User: The target is a DUF5648 domain-containing protein from Aspergillaceae.

Target sequence: MVKYSNLFALITAAFGVTAAAAPTTSPSTPQPIVSLYRAFNPRIHDHFYTTNLAEYTNAVQNLGYSAEQTACRIHSTEQWATVPLYRLYSGSRTDHFYTTSAAERDSALQNSGYSDEGIAGYIYPADSSLRLPGLTPLYRLYSQQVMDHFFTVSQAERDNTIGRLGYYDEGIAGYVFPPE

Starting nanobody, numbered sequentially: QVQLQESGGGLVMTGGSLRLSCAVSGRNFRLESAAWFRQAPGKEREFVSGMRWSSGKIYSADSVKDRFTISRDKTKNTVYLQMNSLKPEDTAVYYCAAGVTDLGSSSDGAPYTYYWGQGTQVTVSS

Backbone model:
């Protein structure tokens, strides 16, 4: 059946005002760079990352995660030189794992008890020859002691984490945009 | 390994046209993507237009998408930028970039390796 139209469309903000056009503020189609939110569950010792605000909110409100600072910004859709950032989860390890390597993903699925949770977003591969403006390394750390992958763009956070609870540096996962 | 050779830059009047070329050469590689960037004096390098090599999918900055056209010749491993209706604000060094896979390696999960060209100057005079 047909729904009623929304008669409140006449709540006029000051639309139609010729706001000062910033012709250089829209040099490209809005790039779908979005926040990659970070949350941590201290009971299971798991870092969780998602661009999906509803998923993030549910993890924080209902699944025992605490919100942490936004990890970075990433593309929500494929760009000319991006690759997928795959997301995996293991219930037995209580660990979210992220990688751009299809081989690493496939091995985790087959050999390490992870399940495929799809693509978290799109990032630039680790490659020192590509220096796009505004990109920064996303560092990856892992602890076998607590079975947790940890990702950060903060060199200070990376350095402070190495050695604690058995975390060690696994290098650069890829290149991303810093948080706001 | 892989080398990018740009050509086609120069001086042109406002409203004019130029065509840039970037030839990608080397041994045992697969070209995965290519793009053009530009850098004006005192500004950050900015994306102009790019493409995924096998599919031909094109990505362009809004500021140029109605005036600049990226294209390729797959047999020559060459990417082009046709620049029409040039404006003084298009004055910059234009850089070619390419993402490639090294076919001489059997490593699983080998990522793109990215290469930059040396740049070619485009100057648009009024």
């Amino acid at each position: 059946m047909v729904k009623y139209s929304n008669l409140f469309a006449l709540i006029t903000a000051a639309f139609g005002v010729t706001a000062a056009a910033a012709p250089t503020t829209s040099p490209s189609t809005p790039q779908p760079i979005v926040s990659l939110y970070r949350a941590f569950n201290p009971r299971i010792h798991d870092h969780f990352y998602t661009t999906n605000l509803a998923e993030y909110t549910n993890a924080v409100q209902n699944l025992g995660y605490s919100a942490e600072q936004t990890a970075c910004r990433i593309h929500s859709t494929e760009q000319w030189a991006t690759v997928p950032l795959y997301r995996l989860y293991s219930g037995s390890r209580t660990d979210h794992f992220y990688t751009t390597s299809a081989a690493e993903r496939d091995s985790a699925l087959q050999n390490s008890g992870y399940s495929d949770e799809g693509i978290a977003g799109y990032i630039y591969p680790a490659d020192s020859s590509l220096r796009l403006p505004g990109l920064t390394p996303l560092y990856r750390l892992y602890s076998q002691q607590v079975m947790d992958h940890f990702f950060t763009v903060s060199q200070a956070e990376r350095d402070n984490t190495i050695g604690r609870l058995g975390y060690y540096d696994e290098g650069i996962a890829g290149y991303v945009f810093p948080p706001e | 390994q892989v080398q990018l050779q740009e050509s086609g830059g120069g001086l042109v009047m406002t409203g004019g046209s130029l065509r840039l070329s970037c030839a990608v050469s080397g041994r045992n590689f697969r070209l995965e993507s290519a793009a053009w960037f530009r850098q004006a004096p005192g500004k950050e390098r900015e994306f102009v237009s790019g493409m995924r090599w096998s599919s031909g999918k094109i990505y362009s900055a809004d500021s140029v998408k109605d005036r600049f056209t990226i294209s390729r010749d797959k047999t020559k491993n060459t990417v082009y930028l046709q620049m029409n209706s040039l404006k003084p604000e298009d004055t910059a060094v234009y850089y070619c970039a390419a993402g490639v896979t090294d076919l001489g390696s059997s490593s699983d999960g080998a990522p793109y390796t990215y290469y930059w060209g040396q740049g070619t100057q485009v100057t648009v005079s009024s």

Model: All structures and binding effects here are computed, not measured, and may be mistaken.

User: The first trial is Tyr112Ile/Tyr114Trp, in the binder's CDR3. The starting design cannot be docked reliably, so neither tyrosine has known contacts. Does predicted affinity rise or fall?

Model: It rises, making this the baseline. Trp114 lies against target Trp80, Ala81, Ser129 and Leu130, with a backbone hydrogen bond to Ser129, while Ile112 grazes target Asp127. The broad indole may anchor the loop, though neither mutation is tested alone.

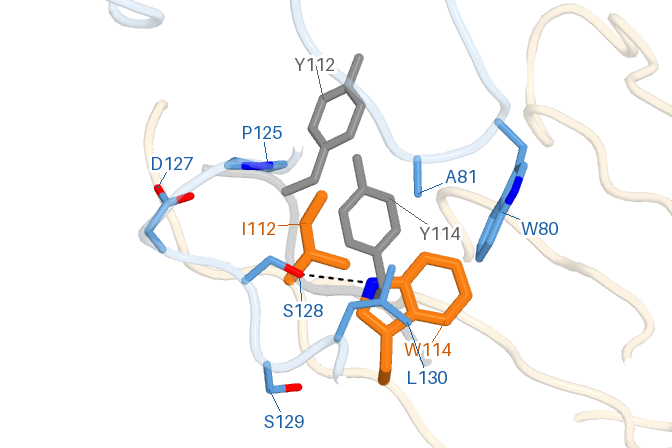
Tyr112Ile/Tyr114Trp near target Trp80, Asp127 and Leu130, with old side chains gray, new ones orange and target residues blue. Dashes in these pictures mark polar contacts in a single prediction; the text follows the consensus of the predictions, so the two can differ.

User: In CDR1, Ser33 hydrogen-bonds to the backbone of target Trp80, while Ile112 skims Asp127. Does modelled binding get worse or better with Ser33Trp/Ile112Tyr?

Model: Much worse, most likely. No reliable pose emerges. Tryptophan may crowd the site where serine fits, but the restored tyrosine could also contribute.

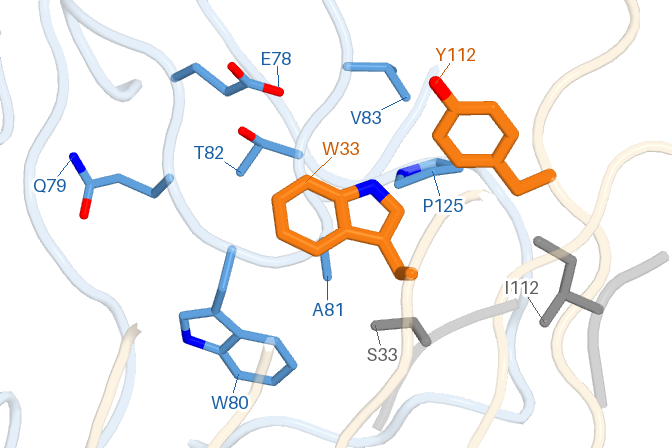
Ser33Trp/Ile112Tyr near target Trp80 and Ala81.

User: Ser54Asp/Asp108Ser/Ile112Tyr/Trp114Tyr changes two residues without stable contacts, plus Ile112 beside target Asp127 and Trp114 against Trp80 and Leu130. Is it a predicted improvement or regression?

Model: A regression, with uncertain docking. Both starting tyrosines are back, which suggests that the pose depends on Ile112, Trp114 or both.

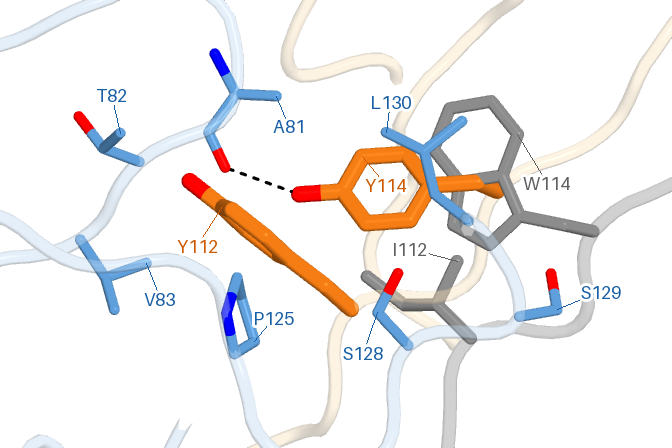
Ile112Tyr/Trp114Tyr near target Ser129 and Leu130.

User: In CDR2, Gly50 brushes target Trp80, and Tyr59 rests along Glu78, Gln79 and Trp80, hydrogen-bonding to Glu78. Does Gly50Arg/Tyr59His weaken or strengthen predicted binding?

Model: It weakens it greatly, leaving no dependable pose. Arginine probably needs more room than glycine leaves, and histidine may not match tyrosine's reach.

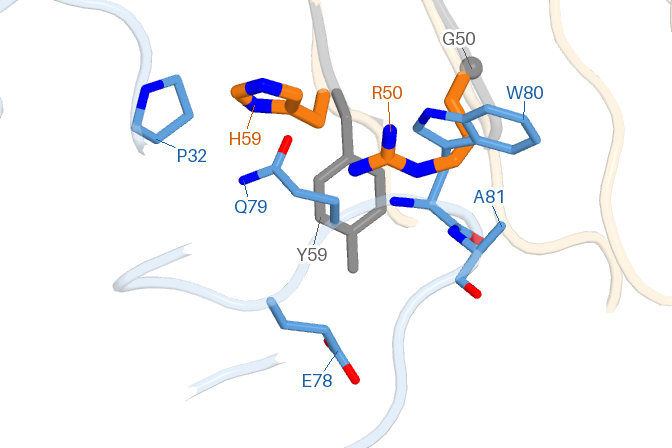
Gly50Arg/Tyr59His overlaid on the baseline pose, near target Glu78 and Trp80.

User: Ala35 in CDR1 sits against target Trp80, which Gly50 also grazes. Is Ala35Arg/Gly50Met expected to gain or lose affinity?

Model: It loses a great deal, and its placement is unresolved. These small residues likely leave a hollow for the target's indole that long side chains would fill.

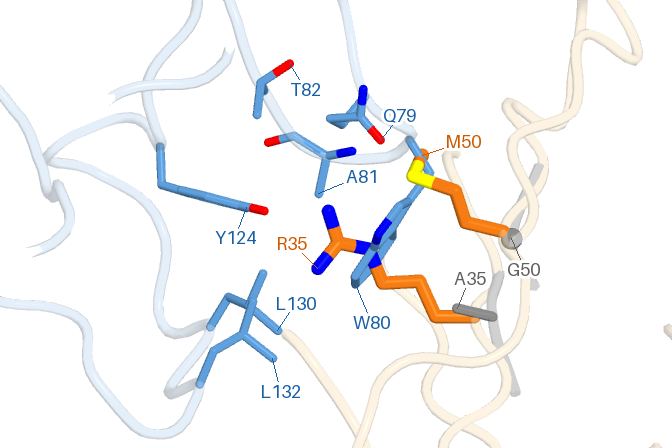
Ala35Arg/Gly50Met overlaid on the baseline pose, near target Trp80.

User: Arg52 in CDR2 lies against target Glu78 and Trp80, forms a salt bridge with Glu78, and hydrogen-bonds to the Gln79 and Thr82 backbone. Gly50 borders Trp80. Is computed binding worse or better with Gly50Leu/Arg52Ser?

Model: Far worse, with no credible pose. Serine cannot reproduce arginine's network, and leucine may obstruct target Trp80.

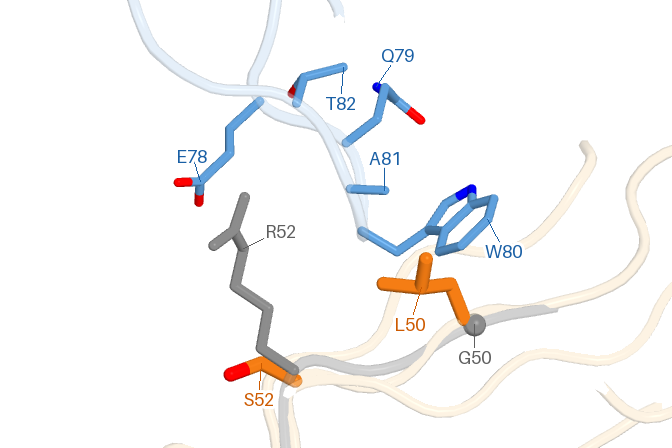
Gly50Leu/Arg52Ser overlaid on the baseline pose, near target Glu78 and Trp80.

User: Ser33Glu/Gly50Glu/Tyr59Gln/Pro111Thr replaces three neighbours of target Trp80 and a CDR3 proline that skims Asp127. Do the predictions show improvement or regression?

Model: A large regression, without a settled pose. Added negative charge near target Glu78 may be repulsive, although the four effects cannot be separated.

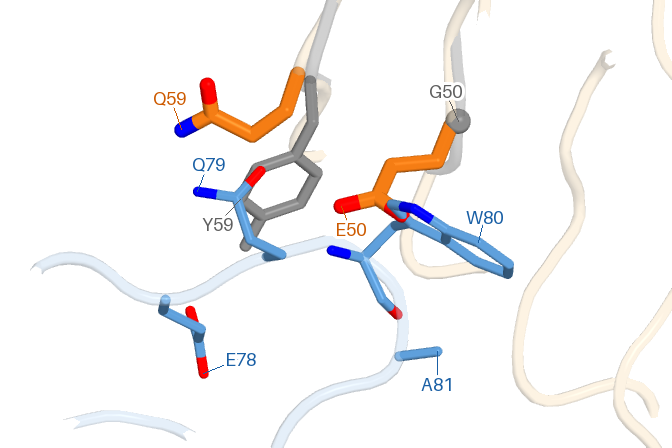
Gly50Glu/Tyr59Gln overlaid on the baseline pose, near target Glu78 and Trp80.

User: Asp108 in CDR3 has no lasting contact. Does Asp108Pro weaken or strengthen modelled binding?

Model: It weakens it. Proline makes only a glancing contact with target Ala103, which does not explain the loss.

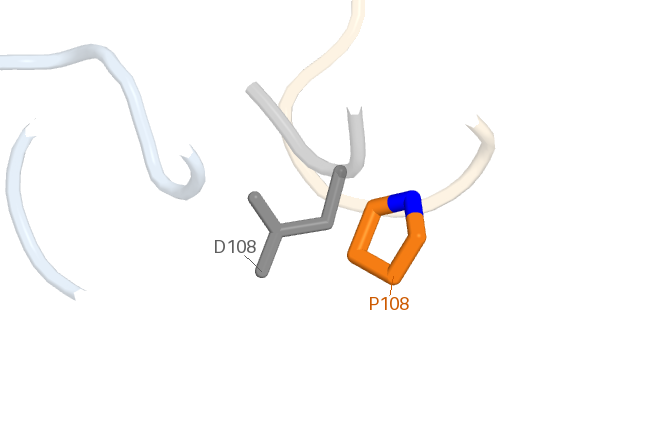
Asp108Pro, with the old binder overlaid on the new pose.

User: Arg52Glu reverses the charge that pairs with target Glu78. Does predicted affinity rise or fall?

Model: It falls steeply, and docking becomes unreliable. Glutamate probably repels Glu78, and it cannot donate arginine's hydrogen bonds to the target backbone.

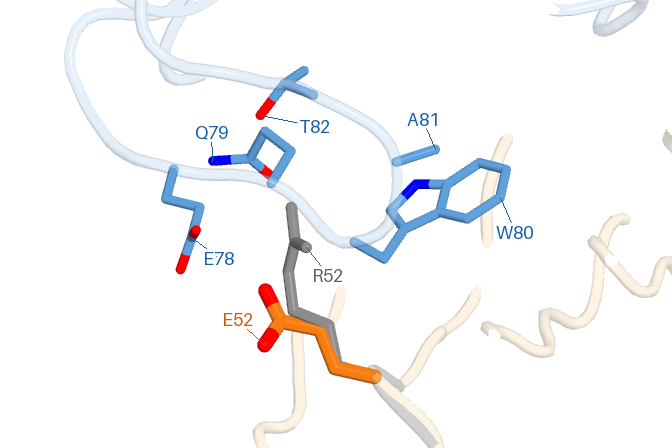
Arg52Glu overlaid on the baseline pose, near target Glu78 and Thr82.

User: Arg52Ile makes that same partner of target Glu78 and Trp80 hydrophobic. Is binding expected to get worse or better?

Model: Worse, most likely. Ile52 holds no stable contact and the binder shifts. Ser33 trades its hydrogen bond to the target Trp80 backbone for one to the side chain, and Trp114 leaves target Ala81. Arginine's polar bonds seem to position the binder.

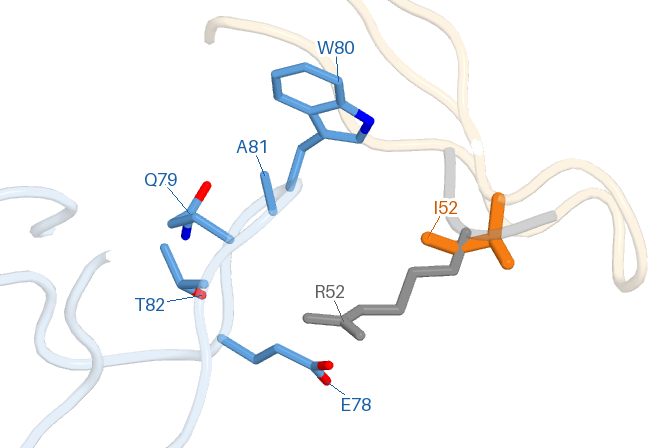
Arg52Ile near target Glu78 and Trp80.

User: Ser33Leu/Gly50Leu/Lys57Arg/Tyr59Arg changes three residues around target Trp80, plus CDR2's Lys57, which brushes Glu78. Is that a predicted improvement or regression?

Model: A severe regression, with no trustworthy pose. Extra positive charge might suit Glu78, but crowding and the loss of Tyr59's ring plausibly outweigh it.

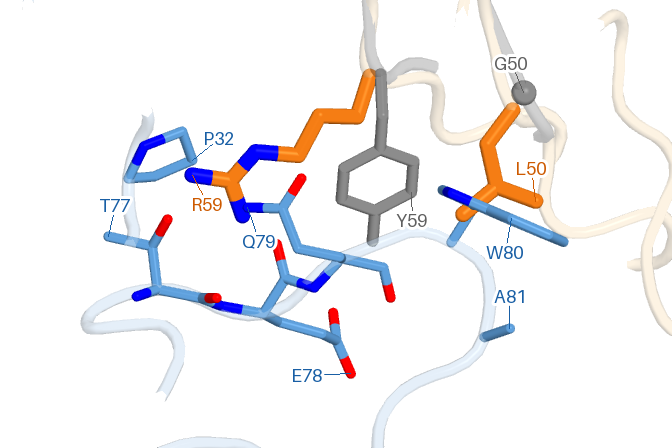
Gly50Leu/Tyr59Arg overlaid on the baseline pose, near target Glu78 and Trp80.

User: Ser54Asp/Ser55Thr/Ile58Thr/Gly109Asp alters three CDR2 residues and one in CDR3, none in regular contact with the target. Does computed binding weaken or strengthen?

Model: It strengthens, and this becomes the baseline. Asp109 meets target Ser101, hydrogen-bonding to it and to the backbone of Ala102 and Ala103. Ile112 gains a backbone hydrogen bond with target Asp127. The CDR2 substitutions make no stable contacts, so Asp109 may be responsible, since carboxylates suit the exposed amides at a helix's start. It is not tested alone, however.

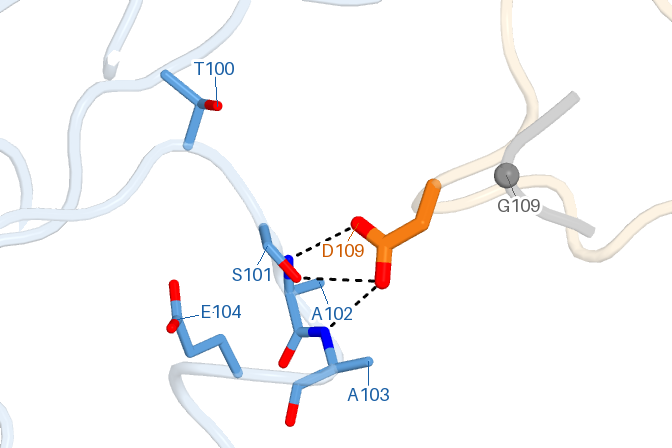
Gly109Asp near target Ser101, Ala102 and Ala103.

User: Asp108 now rests against target Ala102, while Glu32 in CDR1 has no persistent contact. Does Glu32Lys/Asp108Pro gain or lose predicted affinity?

Model: It gains, and both mutations join the baseline. Lys32 stays clear of the target, Pro108 grazes target Ala102, and Tyr59 adds contact with target Glu78. Asp108Pro alone fared worse earlier, so the difference may come from Lys32 or the changed background, including neighbouring Asp109.

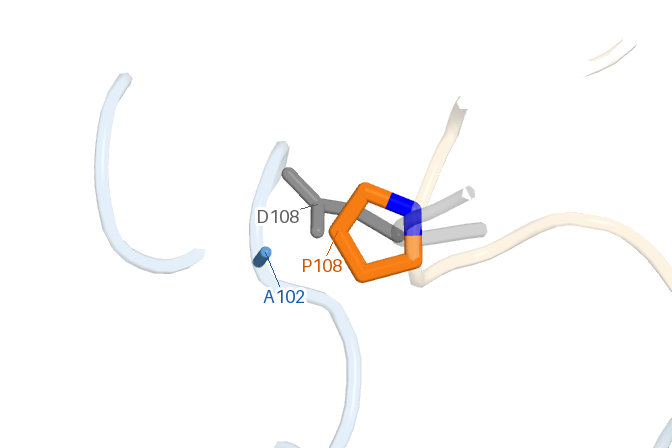
Asp108Pro near target Ala102, with the old binder overlaid on the new pose.

User: Pro111 only skims target Asp127. Is modelled binding worse or better with Pro111Phe?

Model: Better, most likely, so Phe111 enters the baseline. It lies along target Asp127, Ser128 and Ser129, and Lys57 gains a salt bridge with target Glu78. The larger ring probably covers loop surface that proline cannot reach.

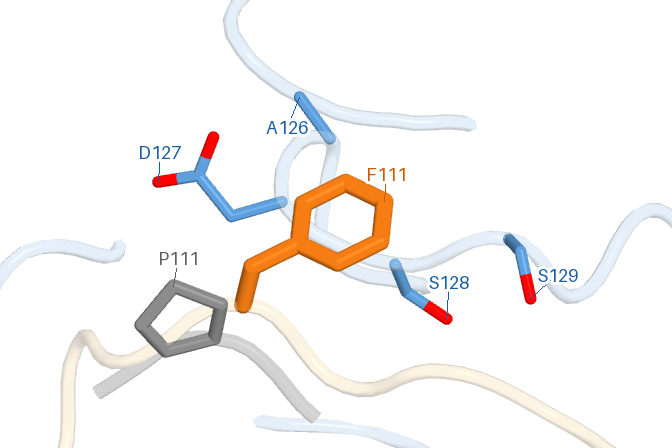
Pro111Phe near target Asp127, Ser128 and Ser129.

User: In CDR3, Ala110 lightly contacts target Asp127, as Thr113 does Ser129. Is Ala110Thr/Thr113Leu a predicted improvement or regression?

Model: A regression. Both contacts stay marginal, and Lys57 loses its salt bridge with target Glu78. That loss may matter, but the local contacts do not explain it.

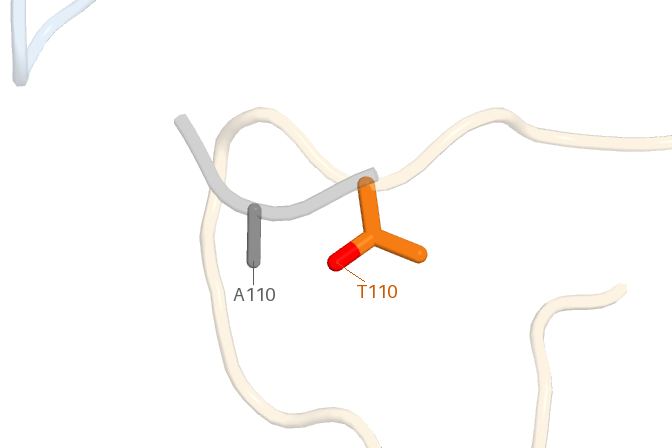
Ala110Thr in the binder's CDR3.

User: Arg52Trp/Asp109Tyr replaces the residues bonded to target Glu78 and to Ser101 through Ala103. Does expected binding weaken or strengthen?

Model: It weakens sharply. Trp52 contacts only target Ala81, Tyr109 finds no stable partner, and Ser33's hydrogen bond moves from the backbone of target Trp80 to its side chain. Aromatic bulk apparently cannot replace these polar networks.

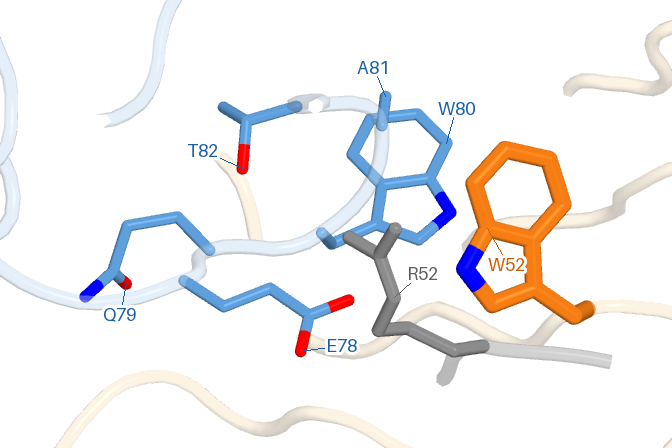
Arg52Trp near target Trp80 and Ala81.

User: Arg52 and Tyr59 both engage target Glu78 and Trp80. Does Arg52Lys/Tyr59Glu gain or lose computed affinity?

Model: It loses heavily, and the pose moves. Lys52 keeps the salt bridge and the bond to target Thr82's backbone, but not the one to Gln79. Glu59 touches only target Trp80. Lysine's more limited hydrogen bonding and an acid near Glu78 could both contribute.

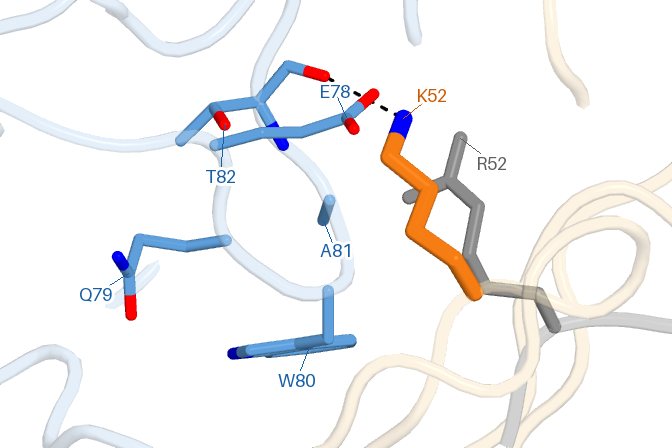
Arg52Lys near target Glu78, Gln79 and Thr82.

User: Met51 in CDR2 brushes target Trp80. Is predicted binding worse or better with Met51Phe?

Model: Most likely neither, so the baseline keeps methionine. Phe51 makes the same faint contact, suggesting this side chain contributes little to the interface.

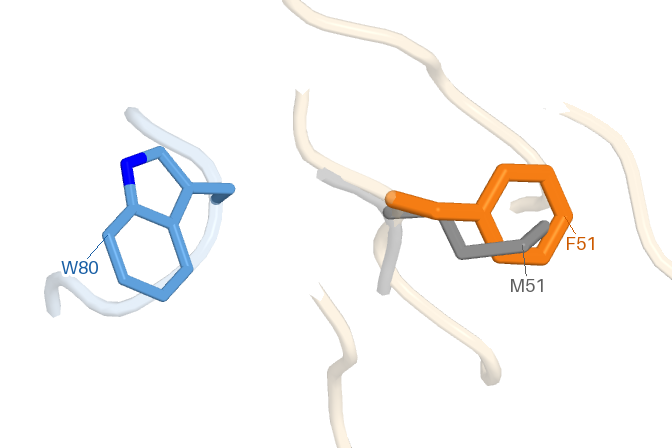
Met51Phe near target Trp80.

User: Which design is best overall, and what does this target want?

Model: The best carries Glu32Lys/Ser54Asp/Ser55Thr/Ile58Thr/Asp108Pro/Gly109Asp/Pro111Phe/Tyr112Ile/Tyr114Trp. It is predicted to bind far better than the start, with a well-defined interface.

Final sequence: QVQLQESGGGLVMTGGSLRLSCAVSGRNFRLKSAAWFRQAPGKEREFVSGMRWDTGKTYSADSVKDRFTISRDKTKNTVYLQMNSLKPEDTAVYYCAAGVTDLGSSSPDAFITWYWGQGTQVTVSS

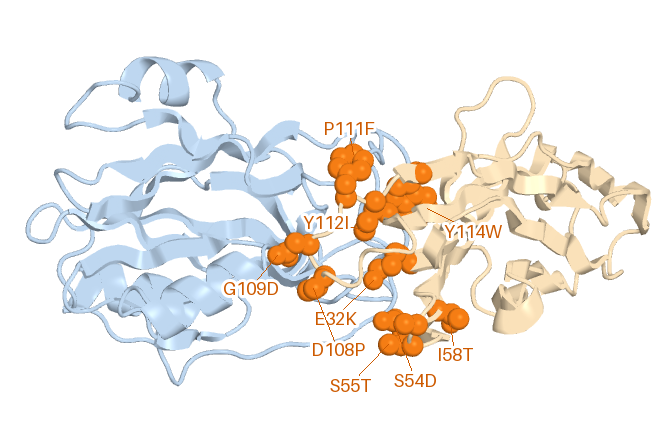
The final complex, with the target pale blue, the binder pale orange and changed side chains as orange spheres.

The predictions favor enclosing target Trp80 with the binder's aromatic Tyr59, Trp114 and framework Phe37 and Phe47, while keeping Ser33, Ala35 and Gly50 small. Arg52 pairs with target Glu78 and bonds to the nearby backbone, supported by Lys57 and Tyr59.

In CDR3, they favor Asp109 for accepting hydrogen bonds from target Ser101 through Ala103, and aromatic Phe111 along target Asp127 through Ser129, where Ile112 adds backbone bonds. Pro108 helps, if at all, only in the right context.

They disfavor replacing Arg52, placing acids near target Glu78, and restoring the tyrosines at binder positions 112 and 114. Bulk at binder positions 33, 35 and 50, or losing Tyr59, also looks best avoided, although that evidence comes only from combined mutations.